Client: The target is a 2Fe-2S ferredoxin-type domain-containing protein from Burkholderiales.

Target sequence: MTDTPDPTDSAAYAVTLLPGQWRFLATGDDTLLAAAARAGVRIPSACRNGTCRTCMCRLAQGEVAYPGGRPGLTADEMEEGWILACVARPRADLRIDAPGASALEKTTPRPIITGPRR

Starting nanobody: EVQLVESGGGVVQPGGSLRLSCAASGFTISDYNMYWYRQAAGIERELIASIDEDGKILYVDSVKGRFTISRDNSENTMYLQMNSLRAEDTGLYYCAAFWYDYDNNDDYWGQGTLVTVSS

Structure prediction before any mutation:
Amino acid sequence: MTDTPDPTDSAAYAVTLLPGQWRFLATGDDTLLAAAARAGVRIPSACRNGTCRTCMCRLAQGEVAYPGGRPGLTADEMEEGWILACVARPRADLRIDAPGASALEKTTPRPIITGPRR
Amino acid sequence: EVQLVESGGGVVQPGGSLRLSCAASGFTISDYNMYWYRQAAGIERELIASIDEDGKILYVDSVKGRFTISRDNSENTMYLQMNSLRAEDTGLYYCAAFWYDYDNNDDYWGQGTLVTVSS
């Protein structure tokens, strides 16, 4: 049993969302929803705790884990590659069929430029 | 105008080192997510390393511990130090800057610098 997280030293996995080919890095400590959002990509979600199925997408390649508990998927769905992005965390490079993914609409502005130009 | 220019590629033996540079103009490199990609012949371009605007650095497993991303904000330049190079590291290396904003219209790529690792 390992319980010594080292977030600055965690290897990242390459995640590709299809068909849009959104690409980003995610550690095994990130949910796919959170990692996508950091990269500017929205995956549809509602409950964000694995009980609804709004974030359901299909794993075409790779592996995920659910350290917070069993997802709201049937065993048949999991065998077919269905995942819940809001609670799934990567364990390998992933290719995911996520046709609902899109560029994240930002509702909280961030500084575009930190200082004026000279 | 936004521009990214990579340099530092070359031919090296396995186990060797190279340092790639990505000189940026037209924006402040530390305000954006910055990426290194590579592309081997016959394979799609792959993301290998990133540094975000907060300075968080991520590497894929195949390069972690061998490659080091860094930036020099006074020179507006990102670097990739590549150590312990292997034949599978051969390819064109690109830097990229993507706005992670909602429309994703501002995808900026350099033209690439070739790294060849051969015995």

Consultant: All structures and effects on binding here are computed predictions, not measurements.

Client: Numbering each chain sequentially, what does Y59Q do? The binder's Tyr59, in CDR2, shares a backbone-to-backbone hydrogen bond with target Ala12.

Consultant: Predicted affinity is essentially unchanged, so the parent sequence stays. Gln59 keeps the bond, which probably explains the tolerance, since it needs no particular side chain. Binder Tyr100 also gains contact with target Ala103.

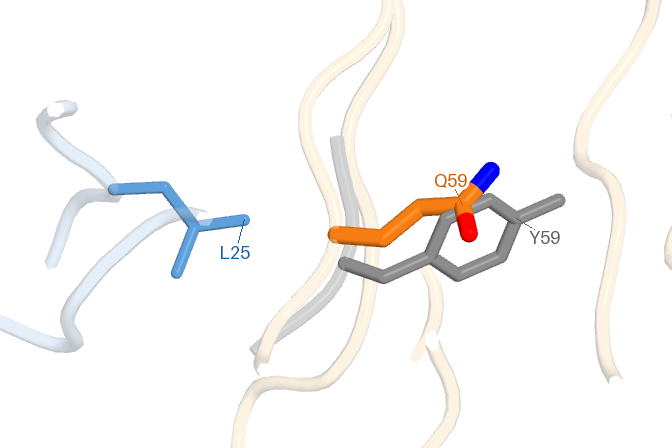
Y59Q beside target Leu25, with the old side chain gray, the new one orange and the target blue. Only one of the repeated predictions is pictured each time, with dashes for its possible hydrogen bonds; the description keeps to bonds found in a majority of the models.

Client: And L58Y? The binder's Leu58, also in CDR2, rests against target Ala12 and Leu25.

Consultant: This variant scores far below the parent sequence and is dropped. It has no reliable bound structure, but the tyrosine ring may fit poorly in a nonpolar spot that suits leucine.

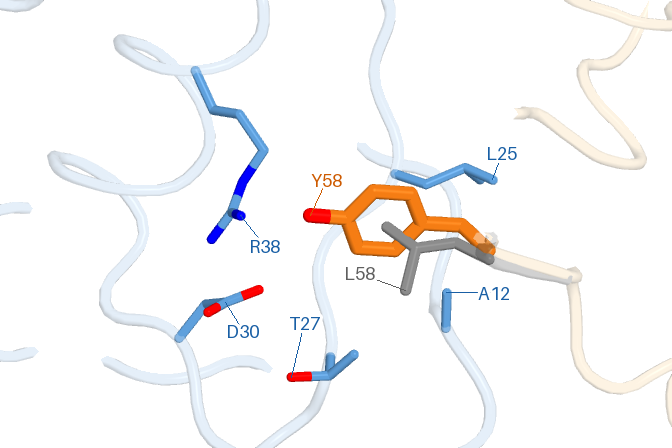
L58Y laid onto the parent's pose, near target Ala12, Leu25 and Thr27.

Client: What about Y32M, K56W and Y100E together? Binder Tyr32 grazes target Arg110 and Ile112, Lys56 sits near the similarly charged target Arg38, and Tyr100 leans on target Lys106.

Consultant: They are predicted to weaken binding greatly, and none is kept. The binder cannot be placed with confidence, and no single substitution can be blamed.

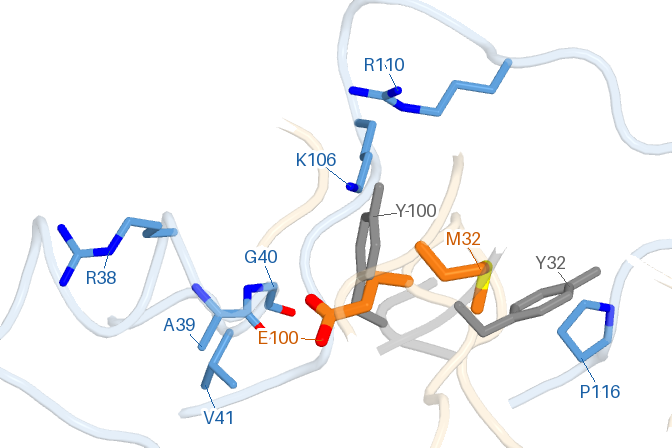
Y100E and Y32M, with target residues including Arg38, Lys106 and Arg110.

Client: Suppose we combine E53K, K56R and L58Y in CDR2. Glu53 has no stable partner, Lys56 is near target Arg38, and Leu58 touches target Ala12 and Leu25.

Consultant: Predicted affinity decreases sharply, so the parent sequence stands. No dependable pose emerges. L58Y could be enough to explain this, given its result alone, so we learn little about the other two.

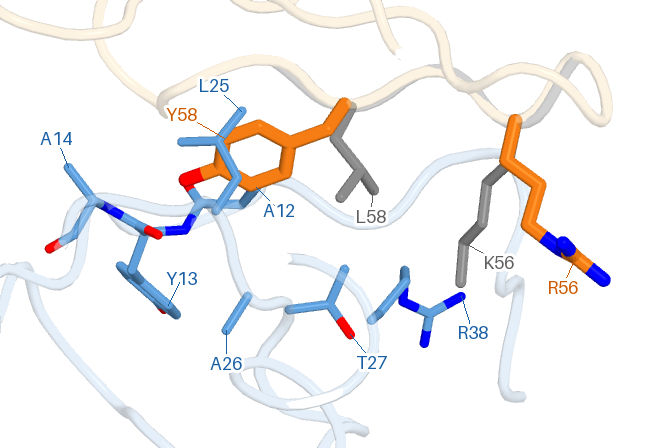
L58Y and K56R laid onto the parent's pose, near target Ala12, Leu25 and Arg38.

Client: Then K56R alone, replacing that lysine near target Arg38?

Consultant: It is expected to be a much stronger binder and becomes the parent sequence. The pose shifts, and Arg56 forms a salt bridge with target Asp30 while lying against Arg38 despite their shared charge. Binder Glu53 also pairs with target Lys106. Arginine's flat, charged head can stack on another arginine while reaching a carboxylate, which plausibly explains its advantage over lysine.

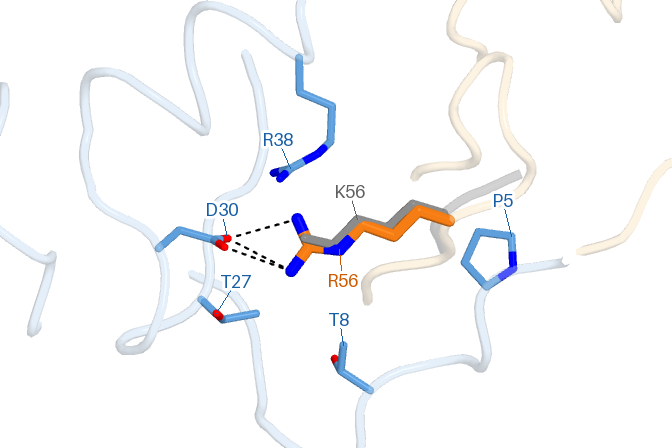
K56R, with the old binder laid onto the new pose, near target Asp30 and Arg38.

Client: How does N33W fare? In CDR1, Asn33 hydrogen bonds to the backbone of target Arg38.

Consultant: It is expected to hurt badly, so asparagine stays. The complex is too uncertain to read contacts from, though a bulky indole probably cannot reproduce the small amide's bond.

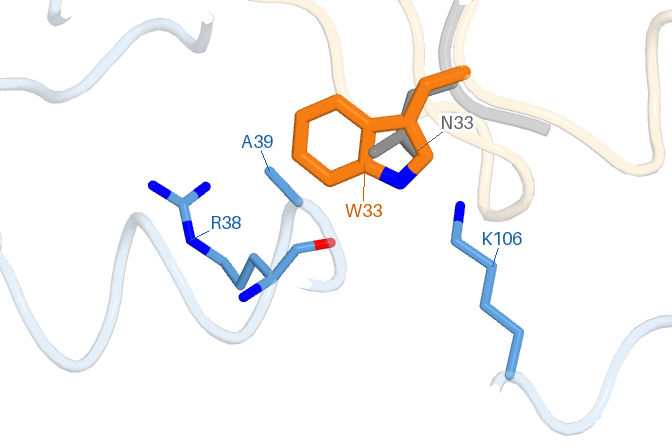
N33W with target Arg38, Ala39 and Lys106.

Client: What about L58V, at the binder's contact with target Ala12 and Leu25?

Consultant: That scores far below the parent sequence and is set aside. No convincing pose is found. Valine is nonpolar but shorter, and with tyrosine also disfavored, the site seems to demand a particular size and shape.

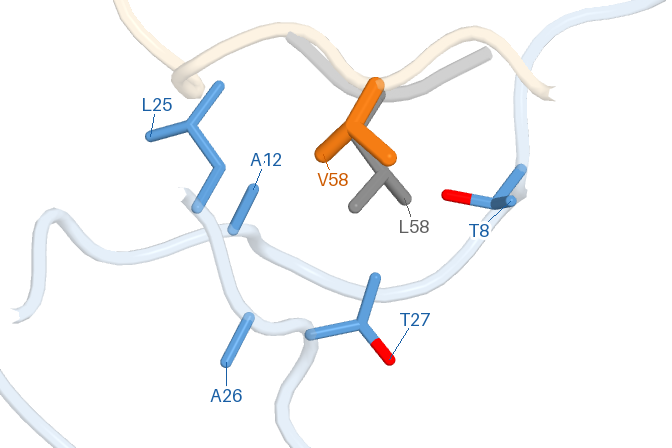
L58V near target Ala12, Leu25 and Thr27.

Client: And Y35F? The binder's Tyr35, in CDR1, only brushes target Arg23 and Ala39.

Consultant: Predicted affinity decreases steeply, so tyrosine is retained. Phe35 lightly touches target Arg23 and Phe24, the pose moves, and binder Val2 loses target Pro111. The hydroxyl appears to matter, but these contacts do not explain so large an effect.

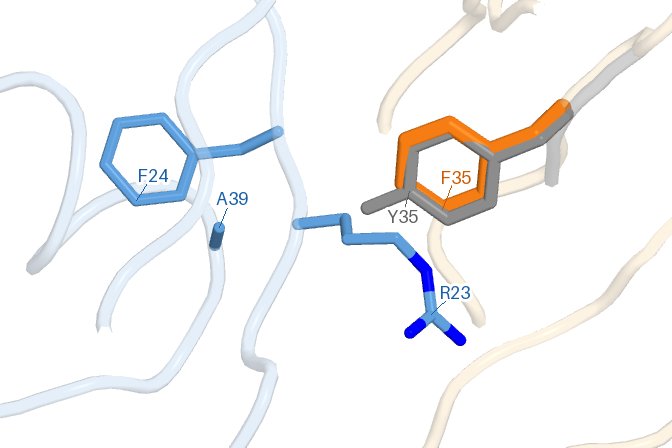
Y35F with target Arg23, Phe24 and Ala39.

Client: Ile57, in CDR2, has no lasting contact with the target. What happens with I57R?

Consultant: The variant scores about level with the parent sequence and is not adopted. The pose shifts, but Arg57 finds no steady partner either, so this side chain probably contributes little.

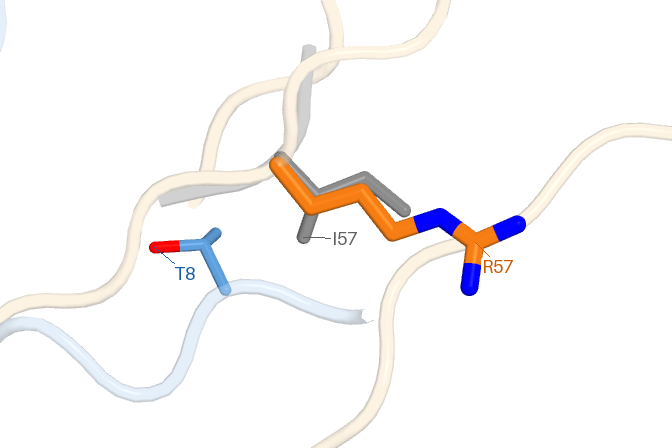
I57R with target Thr8.

Client: What does L58R do, in place of the leucine against target Ala12 and Leu25?

Consultant: It is predicted to weaken binding substantially, and leucine stays. Arg58 still touches both residues, reaches target Thr27 and forms a salt bridge with Asp30. However, it brings another positive charge near target Arg38, and binder Lys64 loses its packing against target Asp9. Crowded charge and a poorer nonpolar fit may outweigh the added contacts.

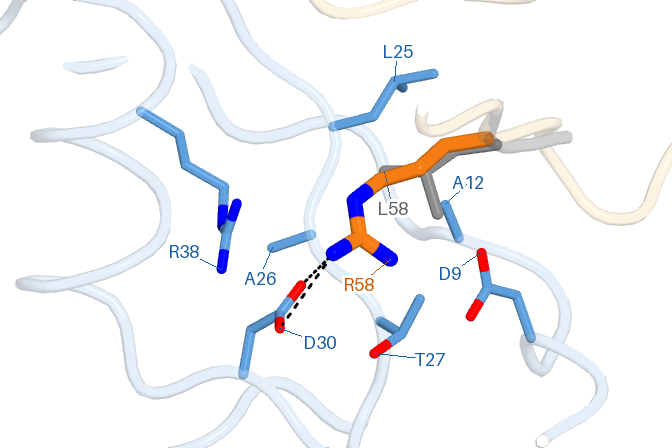
L58R among target Ala12, Leu25, Asp30 and Arg38.

Client: And F27T? Phe27, in CDR1, lies against target Pro111.

Consultant: Little change in binding is expected, so the parent sequence remains. In a shifted pose, Thr27 has no stable contact, binder Val2 leaves target Pro111, and binder Asn33 loses its bond to target Arg38. Binder Trp99 meets target Lys106, which may compensate.

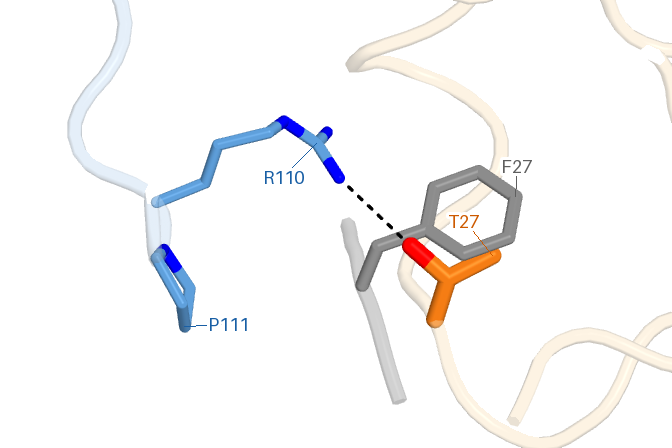
F27T with target Arg110 and Pro111.

Client: Consider N33V with D101Y and D106I in CDR3. Asn33 bonds to the backbone of target Arg38, Asp101 has no steady partner, and Asp106 forms a salt bridge with target Arg117.

Consultant: Predicted affinity increases, and all three enter the parent sequence. Val33 just grazes target Arg38, Tyr101 skims target Ala103, Thr108 and Pro109, and Ile106 holds no contact. As the pose shifts, binder Tyr35 and Asn105 gain hydrogen bonds to the backbones of target Arg23 and Gly20, respectively. Binder Val2 and Glu53 lose target Pro111 and Lys106. The benefit may come from this repositioning, but the variant does not isolate any one substitution.

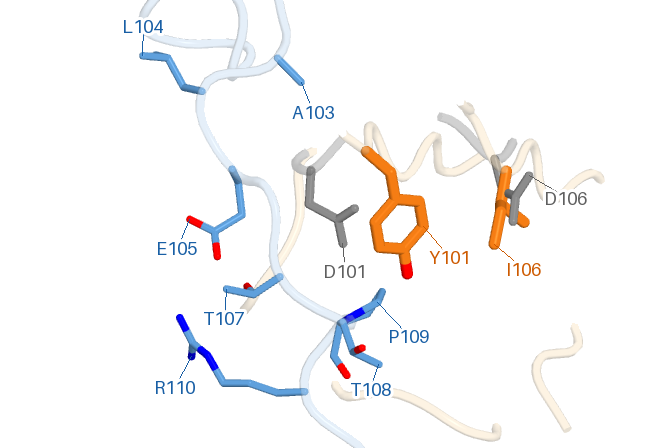
D101Y and D106I, with target residues including Ala103, Thr108 and Pro109.

Client: Binder Tyr32 now rests on target Pro109. What about Y32T?

Consultant: It is expected neither to help nor to hurt, and is not carried forward. Thr32 makes no consistent contact, suggesting that the ring's packing is dispensable.

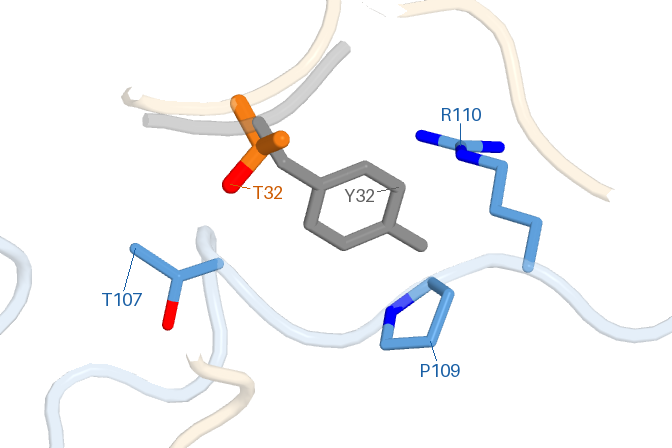
Y32T with target Thr107, Pro109 and Arg110.

Client: How about L58Y, Y101D and D107E? Leu58 touches target Leu25, Tyr101 brushes target Ala103, Thr108 and Pro109, and Asp107 has a salt bridge with target Arg23.

Consultant: This is expected to be a far weaker binder and is discarded. Its placement is uncertain. L58Y is again a likely contributor, leaving the effects of the other two unresolved.

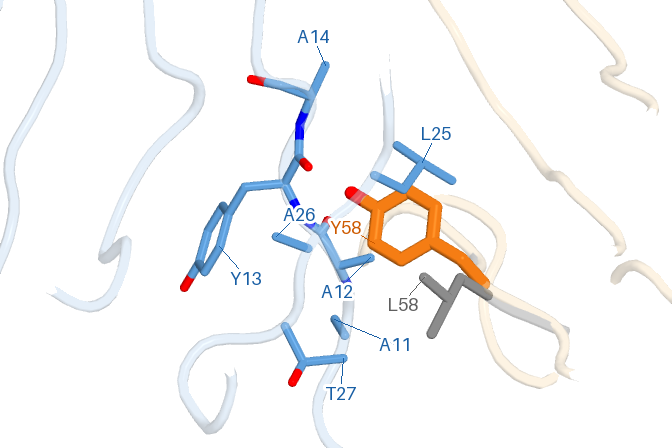
L58Y laid onto the parent's pose, near target Ala11, Ala12 and Leu25.

Client: And L58A, Y59I and F98A? Leu58 contacts target Leu25, Tyr59 has its backbone bond with target Ala12, and Phe98, in CDR3, lies against target Arg23.

Consultant: The combination scores far below the parent sequence, so none is kept. There is no trustworthy pose to inspect. Both alanines remove packing surface, a plausible cause, though the individual effects cannot be separated.

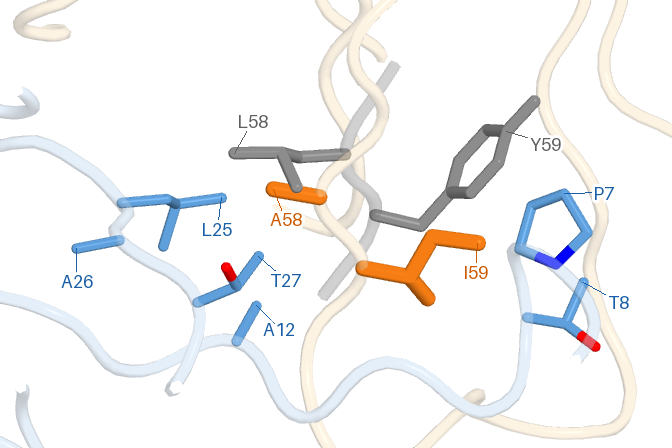
Y59I and L58A near target Ala12 and Leu25.

Client: Trp99, in CDR3, has no steady target contact in this parent. What does W99L do?

Consultant: Predicted affinity stays about the same, and tryptophan is retained. Leu99 also lacks a partner. With a shift in pose, binder Asp52 forms a salt bridge with target Arg38, while binder Asn105 trades its bond to target Gly20 for packing against Trp22. These changes may roughly cancel.

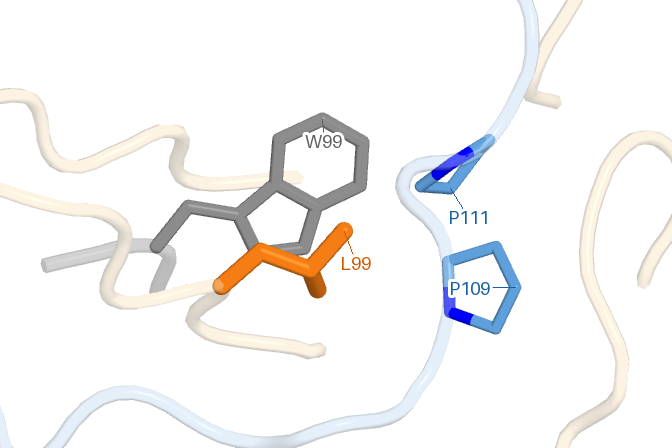
W99L with target Pro109 and Pro111.

Client: What of L58K, Y59F and Y100F? Leu58 meets target Leu25, and Tyr59 bonds to target Ala12. Tyr100 now sits against target Trp22 and Val41 and hydrogen bonds to the backbone of Arg23.

Consultant: Together they are expected to hurt severely, so the parent sequence holds. No clear binding arrangement emerges. Lys58 puts charge at a nonpolar contact and Phe100 lacks a hydroxyl for hydrogen bonding; either could contribute, but neither is isolated.

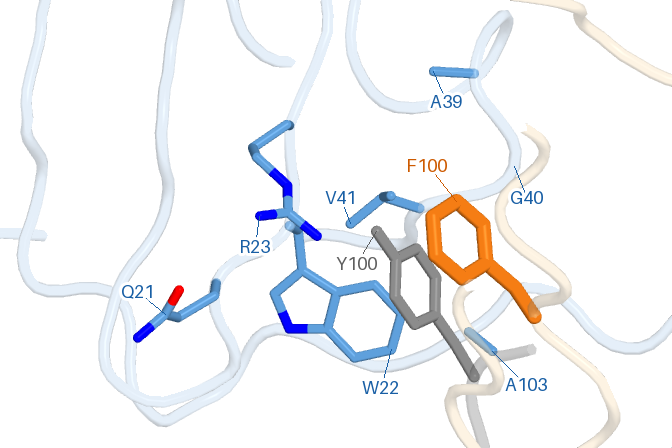
Y100F near target Trp22, Arg23 and Val41.

Client: And V33N, returning to the starting residue? Binder Val33 makes only glancing contact with target Arg38.

Consultant: It is predicted to strengthen binding and joins the parent sequence. Asn33 regains its hydrogen bond to the backbone of target Arg38, which valine's side chain cannot make, although binder Tyr35 loses its bond to target Arg23. This suggests that the earlier triple substitution owes its gain to D101Y, D106I or both.

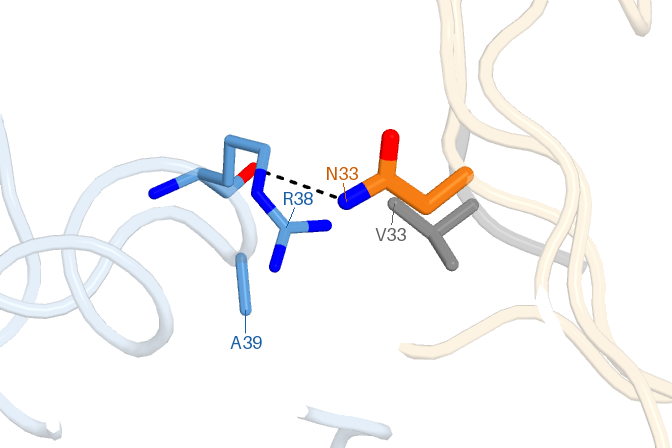
V33N with target Arg38 and Ala39.

Client: What happens with N105D? In CDR3, Asn105 hydrogen bonds to target Trp22 and the backbone of Gly20.

Consultant: Predicted affinity decreases greatly, so asparagine stays. Asp105 holds no stable contact and the pose shifts, with binder Tyr100 touching target Gly40 but losing its bond to Arg23. Aspartate cannot donate a hydrogen bond as the amide can, which likely unsettles the loop.

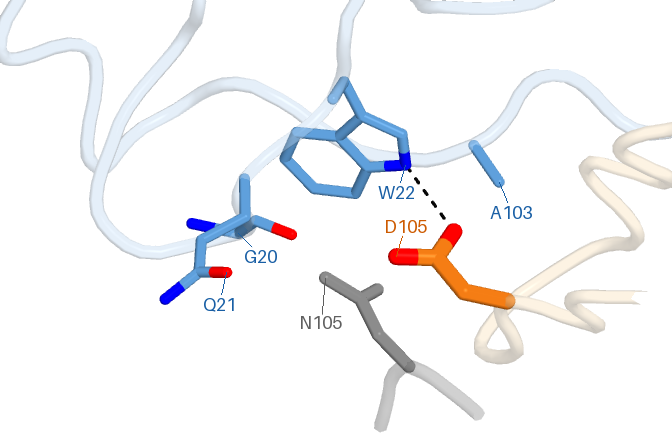
N105D with target Gly20, Gln21, Trp22 and Ala103.

Client: Which variant ranks highest overall?

Consultant: The one carrying K56R, D101Y and D106I relative to the start. It scores far above the starting nanobody, and its interface is predicted with confidence.

Final sequence: EVQLVESGGGVVQPGGSLRLSCAASGFTISDYNMYWYRQAAGIERELIASIDEDGRILYVDSVKGRFTISRDNSENTMYLQMNSLRAEDTGLYYCAAFWYYYDNNIDYWGQGTLVTVSS

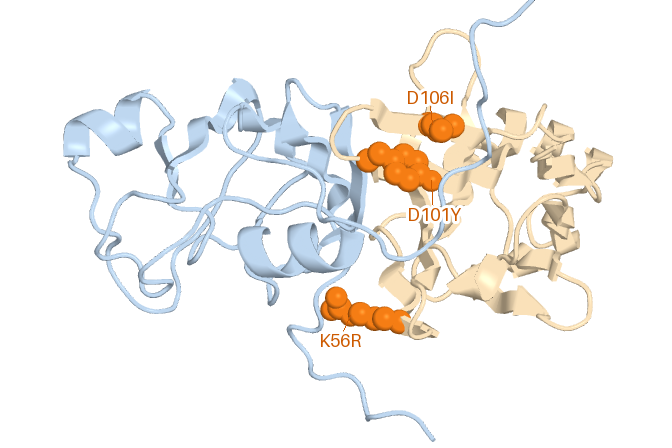
The final complex, with the target pale blue, the binder pale orange and the side chains that differ from the start as orange spheres.

Client: So what does this target want from a binder?

Consultant: In CDR2, the predictions favor arginine at 56, pairing with target Asp30 and lying against Arg38, and leucine at 58, fitted against target Ala12 and Leu25. In CDR1, they favor asparagine at 33, bonding to the backbone of target Arg38, and tyrosine at 35, for less clear reasons.

In CDR3, they favor a neutral amide at 105 for target Gly20 and Trp22, and Tyr101 with Ile106 over two aspartates. Binder Phe98, Tyr100 and Asp107 engage target Arg23 through packing, a hydrogen bond to its backbone and a salt bridge, though none is varied alone. The framework contacts are untested: Leu47 meets target Phe24 and Leu25, Asp61 touches target Ala11, and Lys64 pairs with target Asp9.

Binder positions 27, 32, 57, 59 and 99 each tolerate the one substitution tried there alone. The predictions argue against a larger, smaller or charged residue at 58, tryptophan at 33, losing the hydroxyl at 35, and aspartate at 105.